# Design review: a nanobody against a LysR family transcriptional regulator

Target, from Pseudomonadota (possibly a single domain): MLEGVTLNQLRTSIAAVDEGSFSAAGRKLRRARSVVSQTLANLEAQLGVKLFDRSARYPRLTEEGRSLLADARAVADHIDGFKARARAMKEGLEPELAKVLRAKW

Starting nanobody: QVQLVESGGGLVQAGGSLRLSCAASGRTSYIISMGWFRQAPGKEREIVGAIIWKSGKTYYADSVRGRVTISRDYAQNTVYLQMNSLKPEDTAVYYCAASEPFGVIGELDQDEIDYWGQGTQVTVSS

The predicted pose of the binder on its target:
């Protein structure tokens, strides 16, 4: 089951790709590299799929990792949209637009 | 499998500028970083600079810092090396490189770098 997958795990996986290394992802997220690596390993355990091939000195994306990270980014984008709609409602900007966007979901 | 095609090399006067291009094709969705290396006659191949593909964050060797800029065209899968204030010691064969392993390409062992272009000659006359 995927109920254990967290947004923190998804954002950590996205940061690893966007920053190009687990260490750089850690600096962006203010976490040690070991915490980043463990977070990603926990995500893989929850998904039942290896996203990273660690058999060589440097990790590489698996085919599943490349595909599922595209999905992870789409999820994160939708969460950002959700937050933006909530902010617009709080600030009183275009409440009718916020209602229309919410209804589509 | 990724192919790298470099262009833009040539002869230039000291103090001049030159822009190198490297177009990537094939299985590019696995590329984490790209970069430029150079090899002067009788010397070992050395990093010039690197770019993390997704973020666009760049890194430069001290020997060229302030004189070069790496950029990319995300839609065209192309990376550029803009070189300014060129010196005769910049004369070298310049290689485009791309890697799938996580890490900045200039910090990887060179034998871990997956893809290399054939190189383009840059000659800076005094």
């Amino acid at each position: 089951m995927l109920e254990g997958v967290t947004l923190n795990q998804l954002r950590t996986s996205i940061a690893a790709v966007d920053e190009g290394s687990f260490s750089a992802a850690g600096r962006k997220l203010r976490r040690a590299r070991s915490v980043v690596s463990q977070t990603l390993a926990n995500l893989e355990a929850q998904l039942g799929v290896k996203l990273f091939d660690r058999s060589a000195r440097y990790p590489r994306l698996t085919e599943e990792g490349r595909s599922l990270l595209a999905d992870a980014r789409a999820v994160a984008d939708h969460i950002d949209g959700f937050k933006a709609r909530a902010r617009a409602m709080k600030e009183g900007l275009e409440p009718e637009l916020a209602k229309v966007l919410r209804a589509k979901w | 499998q990724v192919q790298l095609v470099e262009s833009g090399g040539g002869l230039v006067q000291a103090g001049g500028s030159l822009r190198l291009s490297c177009a990537a094709s094939g299985r590019t969705s696995y590329i984490i970083s790209m970069g430029w290396f150079r090899q002067a006659p009788g010397k070992e191949r050395e990093i010039v600079g690197a770019i993390i593909w997704k973020s666009g964050k760049t890194y430069y060797a001290d020997s060229v810092r302030g004189r070069v800029t790496i950029s990319r065209d995300y839609a065209q899968n192309t990376v550029y090396l803009q070189m300014n204030s060129l010196k005769p010691e910049d004369t070298a064969v310049y290689y485009c490189a791309a890697s799938e392993p996580f890490g900045v390409i200039g910090e990887l062992d060179q034998d871990e770098i997956d893809y290399w272009g054939q190189g383009t000659q840059v000659t800076v006359s005094s």

The site spans target residues Ala16 to Phe22, the loop holding Phe52 and Ala56 to Thr62, and the helical residues Glu63, Arg66 and Arg73. The binder's CDR1 lies near Glu63 and Arg66, its CDR2 faces the acidic Asp18 and Glu19, and its CDR3 follows the loop.

All structures and binding effects here are predicted, not measured. Numbering is sequential along each chain and follows no antibody scheme. Each candidate is built from and compared with the reference, the best design so far.

## 1. Gly103Arg

Versus the starting design, Gly103Arg is predicted to bind far worse. In CDR3, Gly103 makes a backbone hydrogen bond with target Gly20. The candidate has no reliable placement on the target, so its contacts cannot be read. Arginine may be too bulky among the present neighbours.

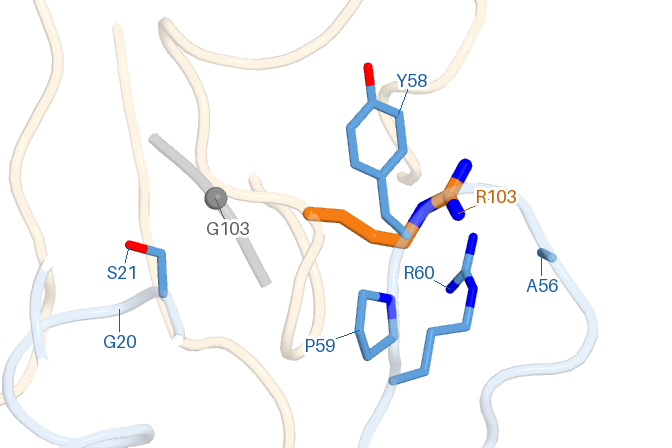
Gly103Arg overlaid on the earlier pose, old residue gray and new orange, with target Gly20, Ser21 and Tyr58 in blue. Here and below, any dashes link polar atoms that lie close in one sampled model; the description keeps to bonds found in a majority of the models.

## 2. Phe102Trp

With Phe102Trp, predicted binding comes out far weaker than for the reference. Phe102 of CDR3 fills a pocket whose lining includes target Ala16, Val17, Phe22, Phe52, Pro59 and Leu61, and its backbone bonds to Pro59. Tryptophan yields no dependable complex, perhaps because its larger ring does not fit.

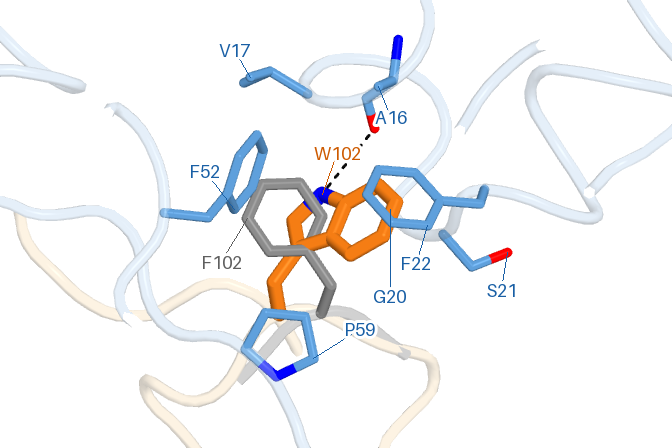
Phe102Trp with target Ala16, Phe22, Phe52 and Pro59.

## 3. Lys54Ser

According to the prediction, Lys54Ser makes the binder better at holding the target. In CDR2, Lys54 rests against target Val17 and Asp18, close to the like charge of Arg73. Serine instead hydrogen bonds to Asp18 and the Val17 backbone, while binder Ile32 reaches target Leu61 and binder Ile52 reaches Asp18. Less repulsion and a closer polar fit probably both help. This candidate becomes the reference.

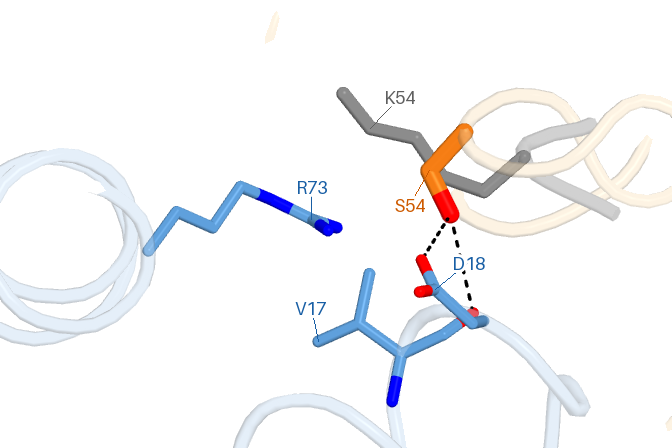
Lys54Ser with target Val17, Asp18 and Arg73.

## 4. Ser55Glu

Ser55Glu is predicted to bind far worse than the reference. Ser55 in CDR2 hydrogen bonds to the backbone of target Asp18. Glutamate loses that bond and puts a negative charge beside the aspartate. Repulsion is the likely reason the binder shifts and gives up its newly gained Ile32 and Ile52 contacts.

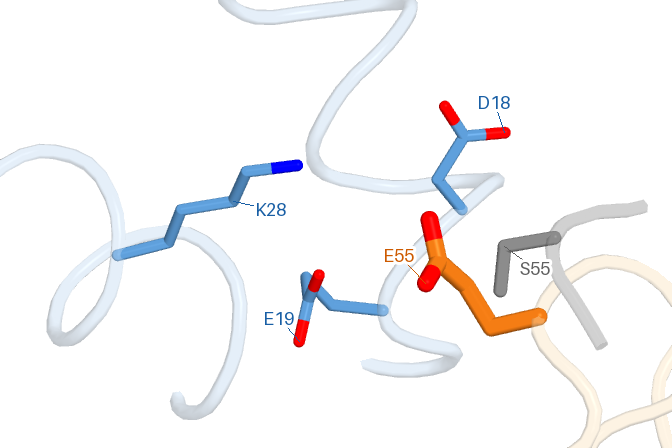
Ser55Glu with target Asp18, Glu19 and Lys28.

## 5. Ser29Glu

With Ser29Glu, computed binding is weaker than for the reference. Both side chains at this CDR1 position lie against target Arg66, but glutamate forms no salt bridge with it. The unchanged contacts do not explain the loss.

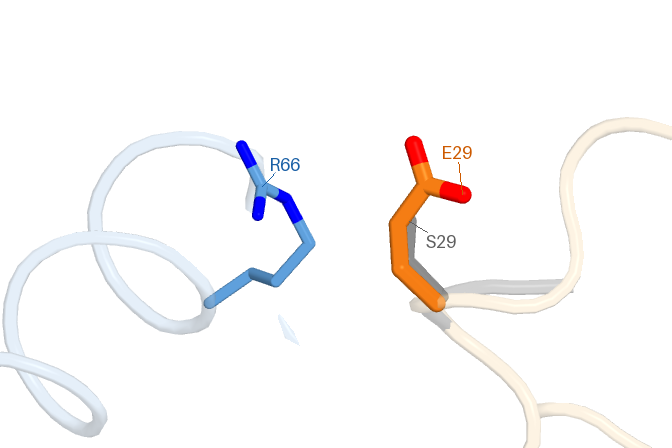
Ser29Glu with target Arg66.

## 6. Phe102Tyr

The prediction is that Phe102Tyr makes the binder worse at holding the target. Tyrosine hydrogen bonds to the backbones of target Ala16 and Ser21, but loses phenylalanine's contact with Val17, Arg60 and Leu61. Other binder residues gain hydrogen bonds, while Ser29, Ile32 and Ile52 lose packing. This largely nonpolar pocket seems to accept a hydroxyl only at a cost to the surrounding fit.

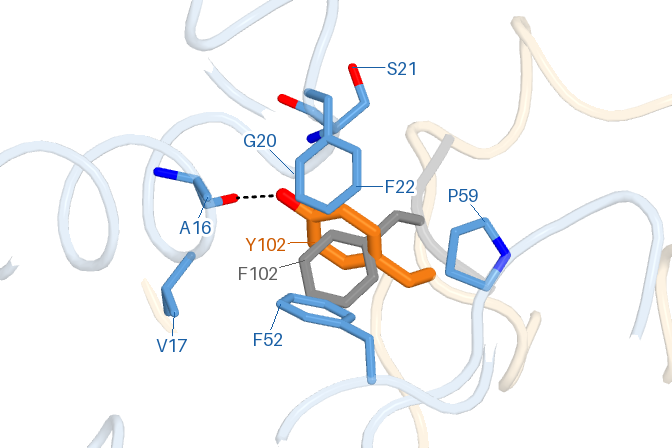
Phe102Tyr with target Ala16, Ser21, Phe22 and Phe52.

## 7. Ser55Asn and Asp114Tyr

Versus the reference, Ser55Asn with Asp114Tyr is expected to bind far worse. The pair replaces the CDR2 serine that bonds to target Asp18 and a CDR3 aspartate that forms a salt bridge with target Arg60. No trustworthy binding mode emerges, and either change could be responsible.

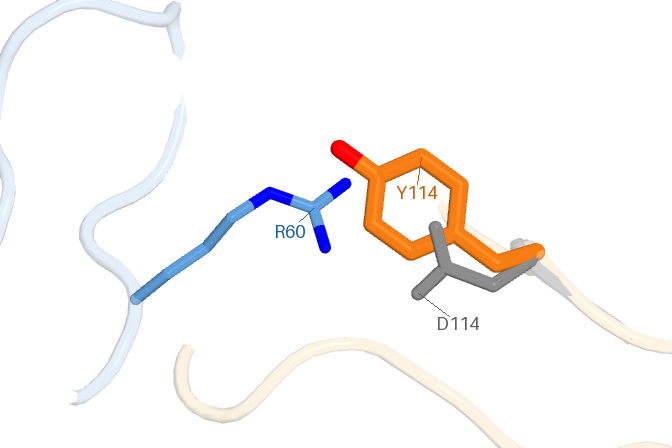
Asp114Tyr overlaid on the earlier pose, with target Arg60.

## 8. Ser29Tyr and Leu108Lys

With Ser29Tyr and Leu108Lys, modelled binding comes out far weaker than for the reference. Position 29 still touches target Arg66, and position 108 in CDR3 still touches target Tyr58, but binder Tyr30, Ile32 and Phe102 each lose some packing. Extra bulk in CDR1 or a charge replacing a hydrophobic contact could be the cause.

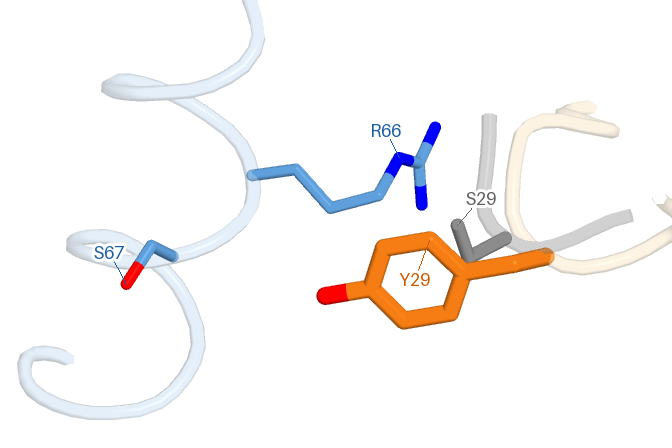
Ser29Tyr with target Arg66 and Ser67.

## 9. Gly103Asp

By prediction, Gly103Asp leaves the binder worse at holding the target. Aspartate keeps the backbone bond to target Gly20 and adds hydrogen bonds to Ser21 and Phe22, plus a salt bridge with Arg33. However, binder Ile32 leaves target Gly20, and binder Phe102 leaves target Arg60. The new bonds may not repay that lost packing and the cost of stripping water from a carboxylate.

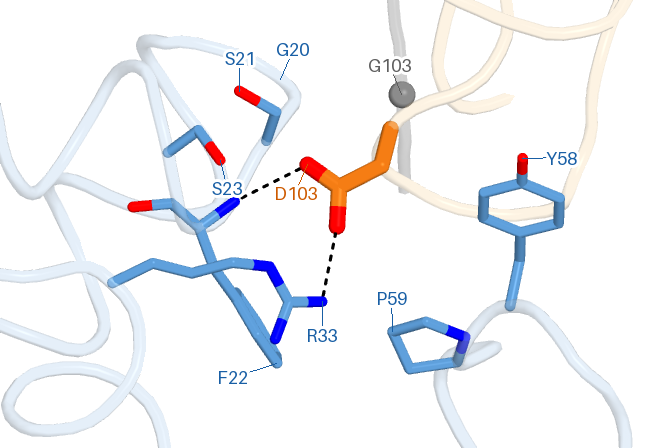
Gly103Asp with target Gly20, Ser21, Phe22 and Arg33.

## 10. Ile32His and Lys57Arg

Ile32His with Lys57Arg is predicted to bind far worse than the reference. In CDR1, histidine trades isoleucine's contacts with target Gly20 and Leu61 for Val17. In CDR2, arginine preserves lysine's salt bridge with target Glu19, but binder Ser54 loses its bond to Val17. The more polar histidine is the likelier cause, though it is not tested alone.

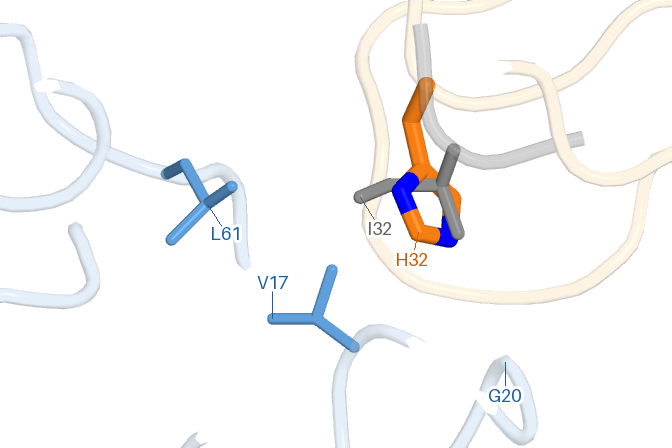
Ile32His with target Val17, Gly20 and Leu61.

## 11. Tyr30Leu

With Tyr30Leu, predicted binding is weaker than for the reference. Tyr30 in CDR1 lies against target Glu63 and Arg66, whereas leucine touches Glu63 and Leu61. Binder Arg27 gains a salt bridge with Glu63, but binder Ile32 loses Leu61. A flat aromatic ring probably suits the surface by Arg66 better.

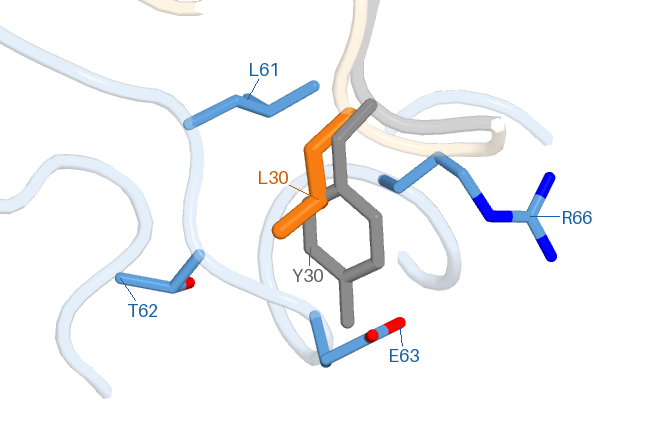
Tyr30Leu with target Leu61, Glu63 and Arg66.

## 12. Ile32Leu and Ser54Asp

According to the prediction, Ile32Leu and Ser54Asp together loosen the binder's hold. Neither new residue keeps a lasting contact, so position 32 loses its packing against target Gly20 and Leu61, and position 54 its bonds to Val17 and Asp18. Altered branching or repulsion from Asp18 may outweigh the hydrogen bonds gained elsewhere.

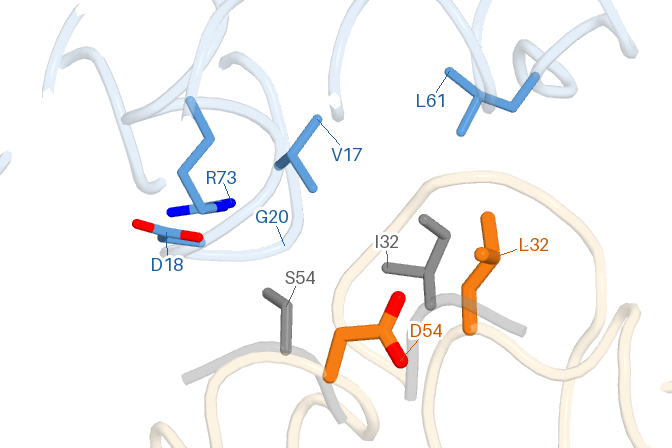
Ile32Leu and Ser54Asp with target Val17, Asp18, Gly20 and Leu61.

## 13. Pro101Leu

Versus the reference, Pro101Leu is predicted to bind better. Both residues at this CDR3 position sit against target Tyr58 and Arg60, so the contacts alone do not explain the gain. Leucine may cover those side chains more fully, or free the backbone from proline's constraint. The change joins Lys54Ser in the reference.

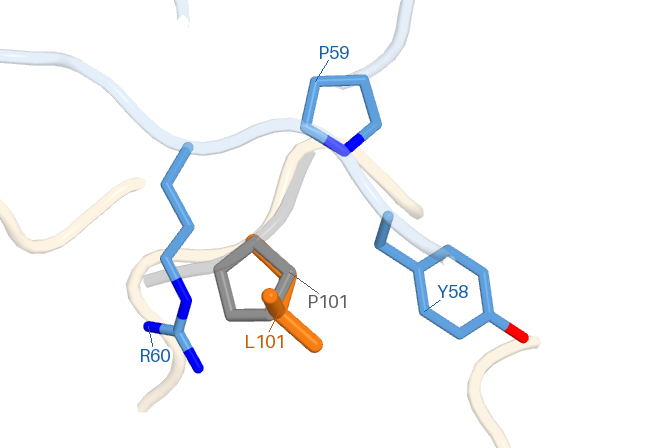
Pro101Leu with target Tyr58, Pro59 and Arg60.

## 14. Ser54Leu

With Ser54Leu, computed binding comes out far weaker than for the reference. Leucine touches target Val17 but cannot reproduce serine's hydrogen bonds to Val17 and Asp18. Taken with the lysine and aspartate results, this suggests that the position prefers a small, neutral, polar residue.

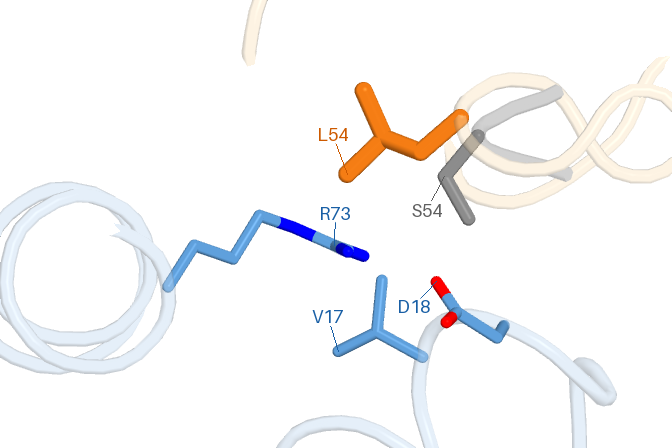
Ser54Leu with target Val17, Asp18 and Arg73.

## 15. Tyr30Phe and Phe102Ile

Tyr30Phe and Phe102Ile together are expected to make the binder worse at holding the target. Phenylalanine at 30 keeps contact with target Glu63 and Arg66. Isoleucine stays in the pocket and bonds to the Pro59 backbone, but no longer reaches target Ala16, Val17 or Leu61. Binder Ile32, Ile52 and Ser54 also lose contacts. Either the missing hydroxyl or the reduced pocket filling could matter.

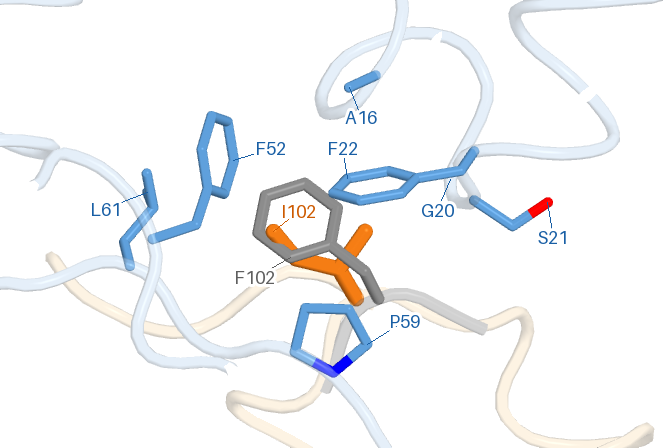
Phe102Ile with target Phe22, Phe52, Pro59 and Leu61.

## 16. Phe102Ile and Gly103Arg

Versus the reference, Phe102Ile with Gly103Arg is predicted to bind better. Isoleucine again touches less of the pocket, while arginine keeps the backbone bond to target Gly20 and leans on Tyr58. Binder Val104 adds a backbone bond to Gly20, and binder Glu112 trades target Tyr58 for a salt bridge with target Arg57. Binder Ile32 loses Gly20, and binder Ser54 its bond to Val17.

Both changes appear earlier in candidates that fare worse. The smaller residue at 102 may let the loop accommodate arginine, although Ser54 and Leu101 are also new since candidate 1. Both changes enter the reference.

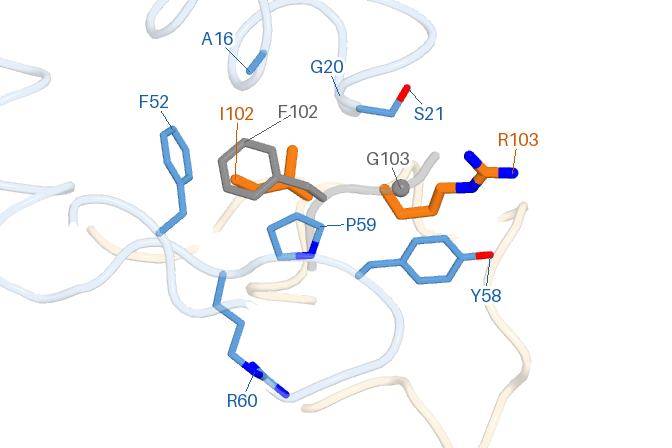
Phe102Ile and Gly103Arg with target Gly20, Phe52, Tyr58 and Pro59.

## 17. Glu107Ile

With Glu107Ile, modelled binding is weaker than for the reference. Glu107 in CDR3 only grazes target Arg57, and isoleucine makes no persistent contact, so the contacts explain little. Glutamate may offer longer-range attraction or support the loop's shape.

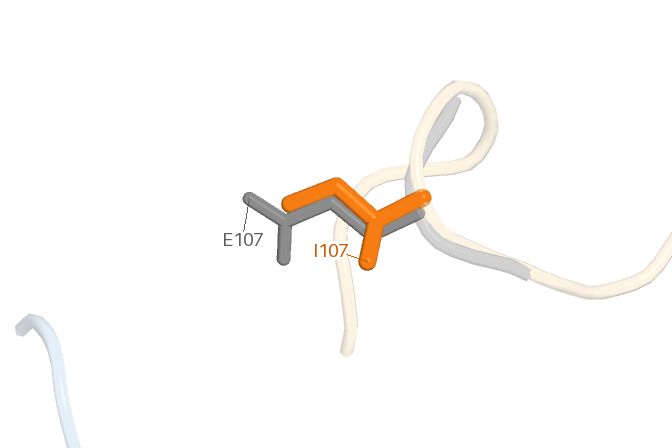
Glu107Ile, with no target residue near enough to draw.

## 18. Arg103Thr and Glu112Lys

According to the prediction, Arg103Thr with Glu112Lys makes the binder far worse at holding the target. Threonine retains arginine's contacts with target Gly20 and Tyr58. Lysine loses the salt bridge to target Arg57, as does binder Asp109, and binder Val104 loses its bond to Gly20. Charge reversal is the more plausible cause, but is not isolated.

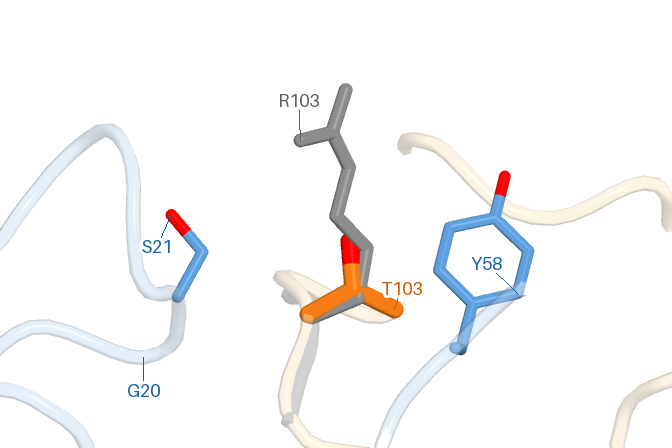
Arg103Thr with target Gly20, Ser21 and Tyr58.

## The resulting design

Candidate 16 is the best overall and is predicted to bind far better than the start, with a confidently modelled interface. It carries Lys54Ser, Pro101Leu, Phe102Ile and Gly103Arg.

Final sequence: QVQLVESGGGLVQAGGSLRLSCAASGRTSYIISMGWFRQAPGKEREIVGAIIWSSGKTYYADSVRGRVTISRDYAQNTVYLQMNSLKPEDTAVYYCAASELIRVIGELDQDEIDYWGQGTQVTVSS

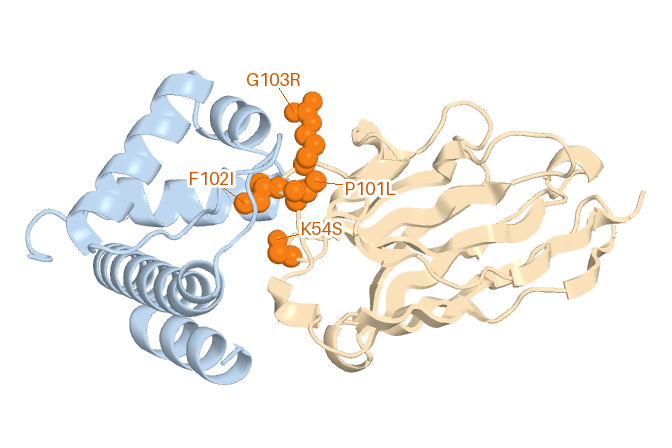
The final complex, target pale blue and binder pale orange, with side chains changed from the start as orange spheres.

## What this target wants

The predictions favor a CDR3 that places a nonpolar residue at 102 against target Phe22 and Phe52, with backbone bonds to Pro59 and Gly20. Leucine is preferred to proline at 101. Ile102 and Arg103 are favored as a pair, while tryptophan and tyrosine at 102 fare poorly. Binder acids at 100 and 114 pair with target Arg60, and those at 109 and 112 with target Arg57. These look worth keeping, as does binder Glu107.

In CDR2, the predictions favor serines at 54 and 55 beside target Asp18, and disfavor bulk or charge there. In CDR1, no candidate that replaces Ser29, Tyr30 or Ile32 improves on its reference. Avoid judging a change by added polar bonds alone, since several candidates gain them, lose packing and are predicted to bind worse.